Interviewer: How does a nanobody grip a surface made largely of loops, where prolines and an aromatic ring lie among charged side chains and exposed backbone? That is the problem on this acyl dehydratase from Chloroflexota.

The target sequence: MGKIPEKLKPIEHVITQERLIKYAEASGDYNPLHLDEEFARNTPYGKTIAHGMLILAFISSLMTSAFGNTWLRTGKLKARFRAPVFPGDVVKVNAQLKSSNDEEVVYQVIVINQNESQVITGDAKLKLDSQGLEDYV

The starting nanobody: EVQLVESGGGLVQPGGSLRLSCAASGFLFEESFMSWVRQAPGKGLEWVATINFGGQLTDYVDSVKGRFTISRDNAKKSLYLQMNSLRAEDTAVYYCAKPDTGNPPDWYRGQGTLVTVSS

Co-folded model of the target and the binder:
């Protein structure tokens, strides 16, 4: 078993209206708040906003890049939405080791926008393979 | 409990000015972006302006740009809207709004304050 990294390599995503349209097609979430500028102008958001689940998926993608099938089988994500994401925003996903023990690893996750404002904060947890603890003689 | 209480509305002549206030409680005001919205008689809700956590980033609907200024005082948990060069079409109930960025997205607003622009 390799060393548990203190920080994962951050990933950036550019949010565009076209990306939201593609996500709606893939997910089936056609809420006009994400897609219809006239509708969104009549809400306190004033503009269309990214699907919250799209932004959460970027966290899962970061964790998959770092931990592969271990994340996919055992991963748990607790997240709090702090701010909306608008088309034109750039979001950066950061993960830093918060704790680890023989059973699990926890990363603190923070998604920030181009203005360094927090969009999502949370914890990503995964379980260690117990056979890895027994690999050494 | 989230609470938003608007004040400062009234009757004003065209070309006049008003300053609206919103007292906020029940949430971390300094960690929330805030908006003003309005509803004219017989019309739907219309977004007016938004301000970010620190107050340095603002945006406005085109019809009020250059006339309205959104601001906030995080220490006083207060949001403001300075309205200058008022026009008859600005007549509306104005609401302070806190967007809820959950899934699905929603928002909170107060009871509103009436602004009437009339000769």
């Amino acid at each position: 078993m390799g060393k548990i990294p203190e920080k994962l390599k951050p990933i950036e995503h550019v949010i565009t209206q076209e990306r939201l349209i593609k996500y709606a097609e893939a997910s089936g979430d056609y809420n006009p708040l994400h897609l219809d500028e006239e509708f969104a102008r009549n809400t306190p958001y004033g503009k269309t906003i990214a699907h919250g689940m799209l932004i959460l998926a970027f966290i899962s993608s970061l964790m998959t890049s770092a931990f592969g099938n271990t994340w996919l089988r055992t991963g748990k994500l607790k997240a709090r939405f702090r701010a909306p994401v608008f088309p034109g925003d750039v979001v950066k996903v950061n993960a830093q080791l918060k704790s680890s023990n023989d059973e699990e690893v926890v990363y603190q996750v923070i998604v920030i926008n181009q203005n360094e404002s927090q969009v999502i904060t949370g914890d990503a947890k995964l379980k260690l393979d117990s056979q890895g603890l027994e690999d050494y003689v | 409990e989230v609470q938003l209480v608007e004040s400062g509305g009234g009757l004003v002549q065209p070309g006049g000015s008003l300053r609206l206030s919103c007292a906020a409680s029940g949430f971390l005001f300094e960690e929330s972006f805030m908006s003003w919205v309005r509803q004219a008689p017989g019309k739907g809700l219309e977004w007016v302006a938004t301000i970010n956590f620190g107050g340095q980033l603002t945006d406005y609907v085109d019809s009020v740009k250059g006339r309205f200024t959104i601001s906030r005082d995080n220490a006083k948990k207060s949001l403001y809207l300075q309205m200058n060069s008022l026009r008859a079409e600005d007549t509306a109930v104005y609401y302070c709004a806190k967007p809820d960025t959950g899934n699905p997205p929603d928002w909170y607003r107060g009871q509103g304050t009436l602004v009437t622009v009339s000769s």

Designer: Every structure and change in binding here is a prediction, not a measurement. Numbering is sequential along each chain, with no antibody scheme. The binder's S35, V37, W47, A97 and W107 surround target P44, while its CDR3 lies against target Y45. Salt bridges join binder E31 to target R82 and binder D59 to target K47. This design is our first reference, and any variant that beats it takes its place.

Interviewer: Would E31F+F53L disrupt binding to the target?

Designer: Yes, predicted binding weakens. In CDR1, F31 rests against target R82 but cannot pair with its charge as glutamate does. In CDR2, L53 gives up target A83 and S117 and only grazes R82. Either substitution could be responsible.

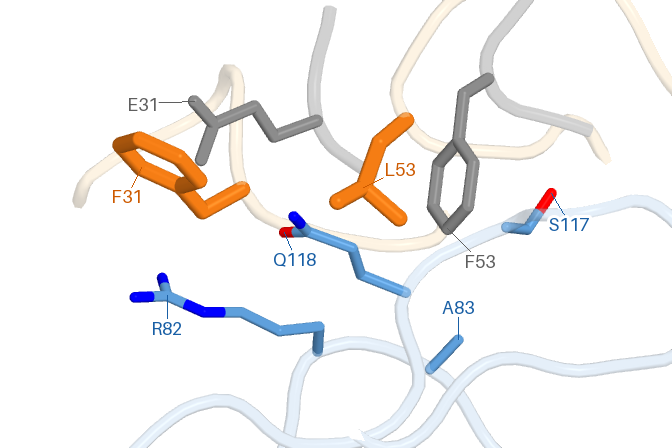
E31F+F53L near target R82, A83, S117 and Q118, with old side chains gray, new ones orange and target residues blue. In every panel, a dashed line is a polar contact in that particular model; the discussion ignores those that don't recur across predictions.

Interviewer: What's the binding verdict on T101W+N103W?

Designer: Indifferent: no real change is predicted. In CDR3, W101 keeps target A83 and P84 and adds Y45, I49 and F81, while W103 meets target M53 as asparagine does. Binder F53 loses target A83. Touching more of the target brings no net gain here, so the reference stands.

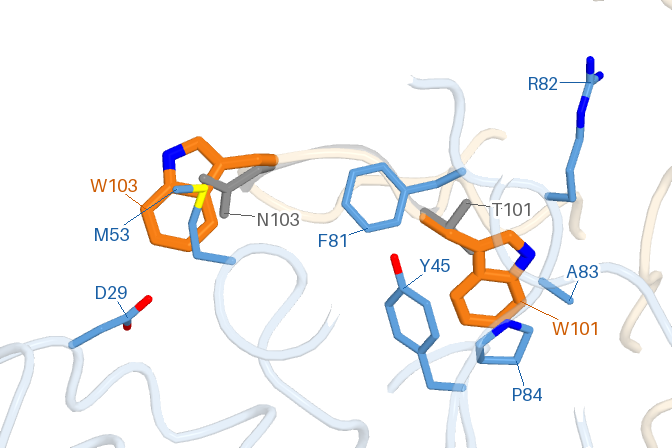
T101W+N103W with target Y45, M53, F81, A83 and P84.

Interviewer: Would you expect F53L alone to loosen the binder's hold?

Designer: No, the modelled hold is about the same, although leucine makes no lasting contact in place of the ring's with target A83 and S117. That points to E31F, and its lost salt bridge, as the likely cost in the earlier pair.

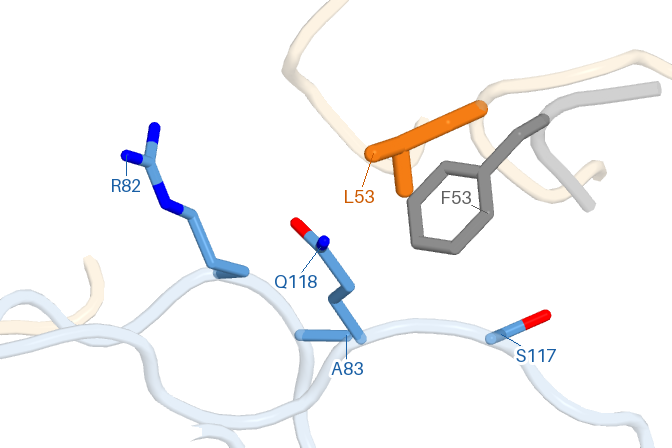
F53L beside target R82, A83, S117 and Q118.

Interviewer: Should I prioritize W107L when choosing which binders to make?

Designer: No, predicted binding falls sharply. W107, at the end of CDR3, covers target T43 and P44. With leucine, the binder cannot be placed reliably, so its new contacts are unknown. Presumably the smaller side chain cannot replace the broad indole surface.

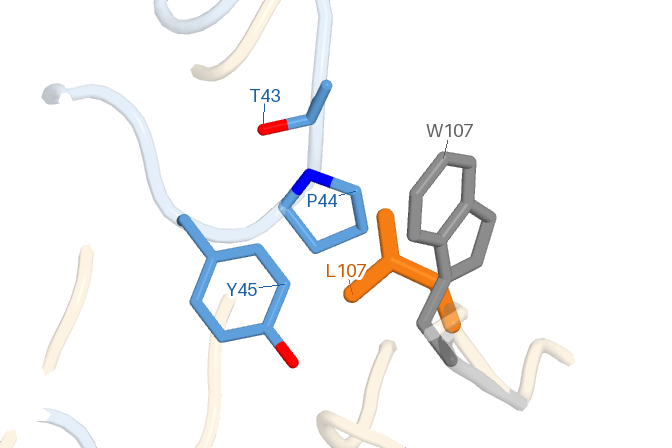
W107L laid onto the earlier design's pose, with target T43, P44 and Y45.

Interviewer: Would F33Y+T101Y disrupt binding?

Designer: No, it enhances predicted binding and becomes the reference. Y101 keeps threonine's contacts with target A83 and P84 and extends to Y45, F81 and R82, a largely nonpolar patch that should suit a ring. In CDR1, Y33 keeps target P84 and trades Y45 for A83. Binder D100 loses its backbone hydrogen bond to target Y45. This pair alone cannot apportion the credit.

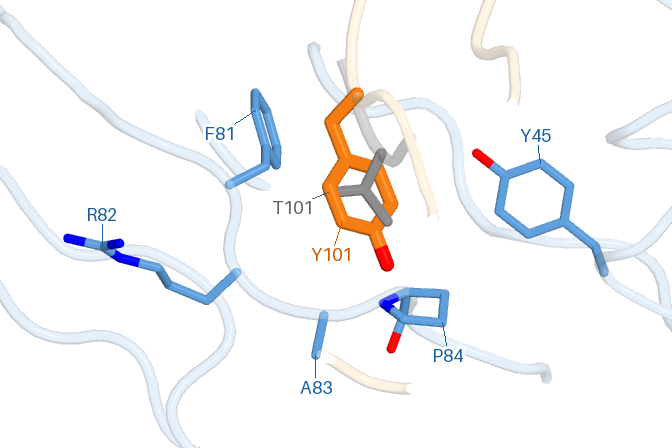
T101Y among target Y45, F81, R82, A83 and P84.

Interviewer: What's the verdict on L57F?

Designer: Favorable: stronger computed binding, so it joins the reference. Both side chains at this CDR2 position lie against target N115. No new partner explains the gain, though a flat ring may cover the amide better.

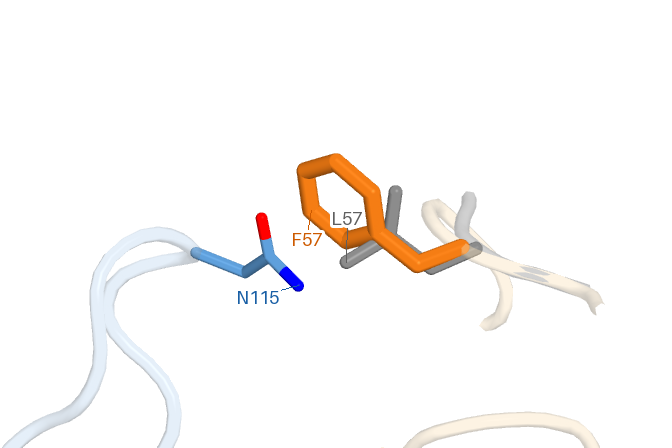
L57F against target N115.

Interviewer: Would you expect Y101T to loosen the hold?

Designer: Yes, the modelled hold loosens. Threonine only brushes target F81, R82, A83 and P84, where tyrosine sits firmly. Binder Y33 also loses a hydrogen bond it makes to target N113 in the current reference. This reversal isolates Y101 as a contributor, and the tyrosine stays.

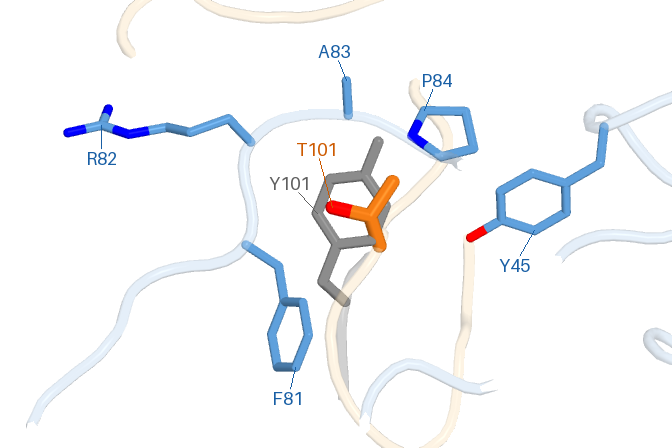
Y101T with target Y45, F81, R82, A83 and P84.

Interviewer: Should I prioritize Y33R?

Designer: No, expected binding drops steeply. Arginine reaches target P84 and F86 but gives up A83 and the hydrogen bond to N113. A flexible, charged chain is probably a poor substitute for a ring against this nonpolar surface.

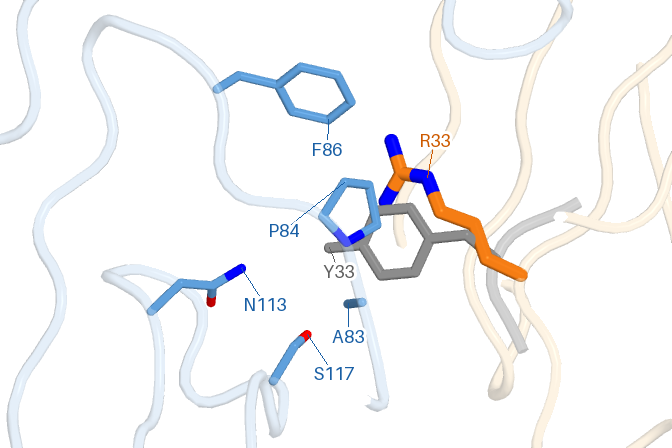
Y33R near target A83, P84, F86, N113 and S117.

Interviewer: Would F53Y disrupt binding?

Designer: No, predicted binding looks undisturbed. Tyrosine keeps target S117 and Q118 and hydrogen-bonds to the Q118 backbone, but leaves R82 and A83. Since leucine is tolerated too, this position seems to contribute little. The reference keeps F53.

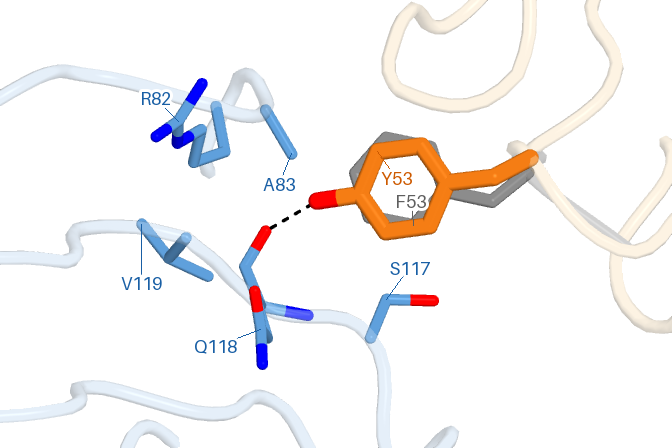
F53Y beside target R82, A83, S117, Q118 and V119.

Interviewer: What's the binding verdict on A97V?

Designer: Unfavorable: much weaker predicted binding. At the base of CDR3, valine touches target P44 just as alanine does, but binder S35 loses its packing against that proline. The branched side chain probably crowds a closely fitted pocket.

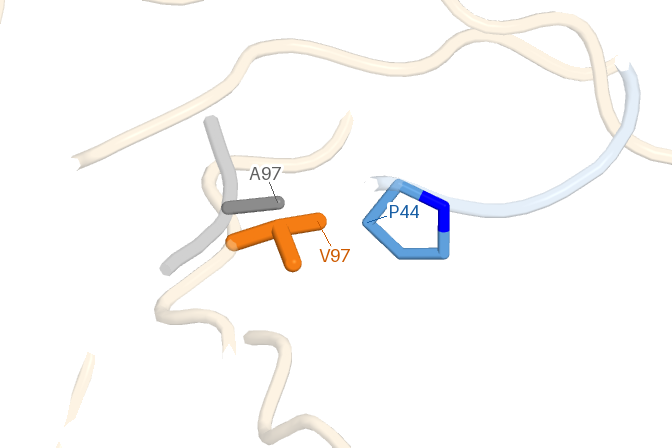
A97V next to target P44.

Interviewer: Would you expect F57K+P105E to loosen the hold?

Designer: Yes, the computed hold loosens greatly. K57 hardly reaches target N115. In CDR3, E105 abandons proline's contacts with target L33 and I49 and merely skims N31. The binder also loses the Y33 and D106 hydrogen bonds and V37's contact with target P44. Both substitutions put charge where nonpolar side chains sit, and their costs cannot be separated.

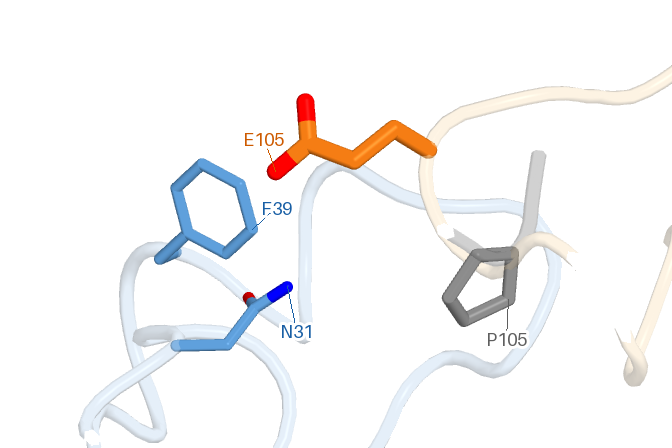
P105E near target N31 and F39, with the old binder laid onto the new pose.

Interviewer: Should I prioritize D106V?

Designer: No, predicted binding falls. This CDR3 position hydrogen-bonds to target Y45 through its backbone, and valine preserves that bond. Binder Y101 exchanges target R82 for I49. These contacts don't readily explain the loss.

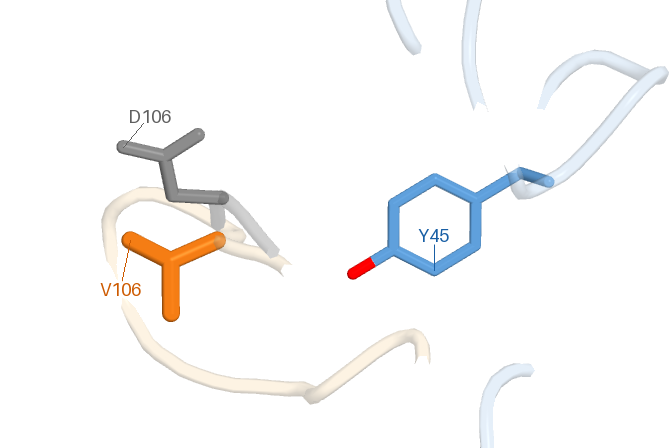
D106V beside target Y45.

Interviewer: Would P105K+D106I disrupt binding?

Designer: Yes, modelled binding is severely disrupted. K105 loses target I49 and only grazes N31 and L33. I106 lacks the backbone bond to target Y45, and binder W107 leaves target T43. Proline may both shape the loop and supply a nonpolar surface, but neither variant replacing it does so alone.

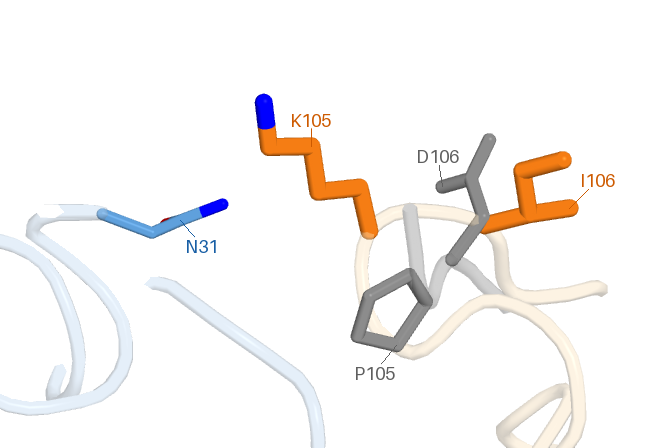
P105K+D106I near target N31, with the old binder laid onto the new pose.

Interviewer: What's the verdict on A97M?

Designer: Unfavorable: weaker predicted binding, though less drastically than with valine. Methionine still touches target P44 and adds no partner. I infer that the space best fits alanine, and that a flexible chain adapts more easily than one branched next to the backbone.

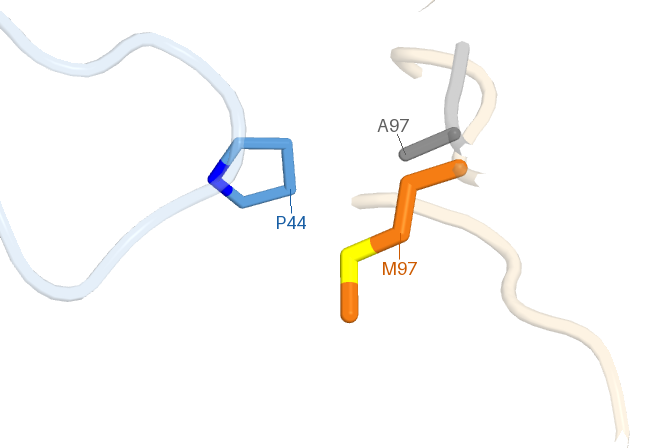
A97M next to target P44.

Interviewer: Would you expect P99I to loosen the hold?

Designer: No, it tightens the modelled hold and enters the reference. In CDR3, proline meets only target Y45, whereas isoleucine spans P44, Y45 and P84, plausibly filling a nonpolar gap between two target loops. Binder Y101 trades target R82 for I49 and hydrogen-bonds to the backbone of target A50, while binder N103 gains target F81. Some of the benefit may come from that resettling.

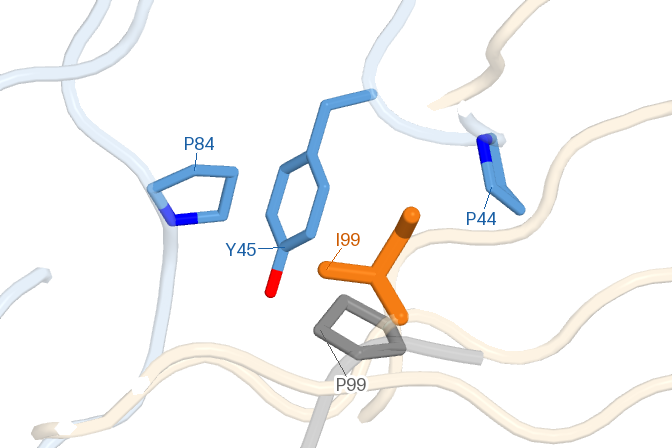
P99I among target P44, Y45 and P84.

Interviewer: Should I prioritize D100Y?

Designer: No, computed binding declines. Aspartate at this CDR3 position scarcely contacts target Y45, and Y100 gains a backbone hydrogen bond to it. However, binder W107 loses target T43 and Y45, which may outweigh the new bond.

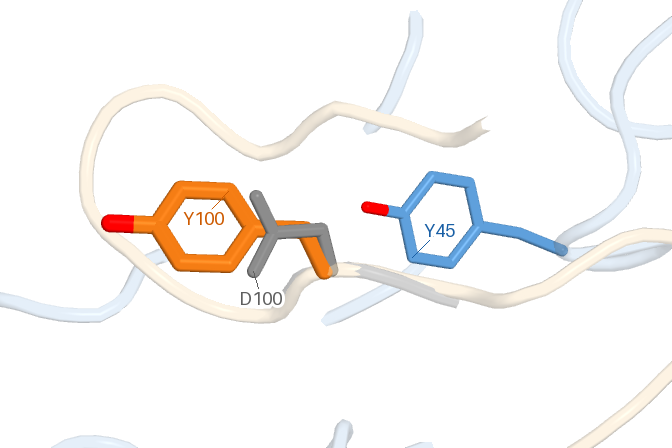
D100Y beside target Y45.

Interviewer: Would I99W disrupt binding?

Designer: Yes, predicted binding is far weaker. Tryptophan retains target P44, Y45 and P84, adding F86 and a hydrogen bond to the P44 backbone. Yet binder Y33 and Y101 lose their hydrogen bonds to target N113 and A50, and binder F53 leaves target S117. The indole probably overfills the space and displaces its neighbors.

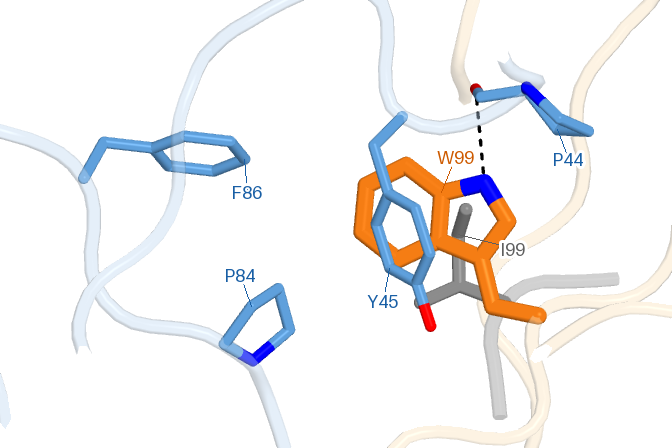
I99W among target P44, Y45, P84 and F86.

Interviewer: Which design ranks highest overall?

Designer: The one carrying F33Y+L57F+P99I+T101Y. It is predicted to bind far better than the start, with a confidently modelled interface.

Its sequence: EVQLVESGGGLVQPGGSLRLSCAASGFLFEESYMSWVRQAPGKGLEWVATINFGGQFTDYVDSVKGRFTISRDNAKKSLYLQMNSLRAEDTAVYYCAKIDYGNPPDWYRGQGTLVTVSS

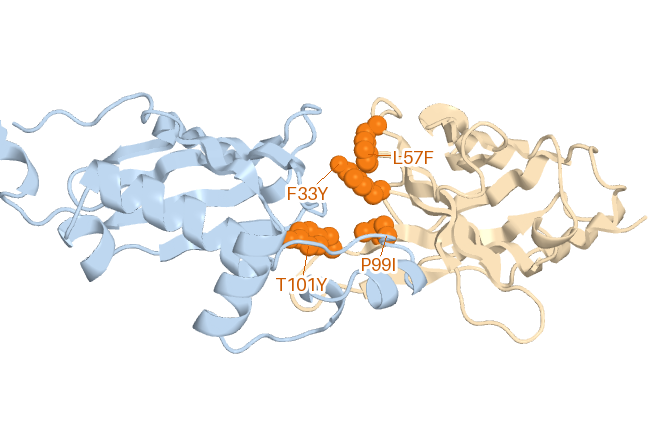
The whole final complex, with the target pale blue, the binder pale orange and side chains that differ from the start as orange spheres.

Interviewer: What does this target want from a binder?

Designer: The predictions favor a close fit around target P44, with a small alanine at binder position 97 and a broad tryptophan at 107. They favor a medium-sized nonpolar side chain, isoleucine, at binder 99 to bridge target Y45 and P84. Tyrosines at binder 33 and 101 combine packing around target A83 and P84 with hydrogen bonds, and phenylalanine at binder 57 suits target N115.

They also favor keeping the binder's D100 and D106, and probably its P105 and E31 salt bridge, while its position 53 is forgiving. The things to avoid in the binder are extra bulk at 97, tryptophan at 99, and charge at 33 or, less certainly, at 57 and 105. An added contact is worth judging by what the rest of the interface gives up for it.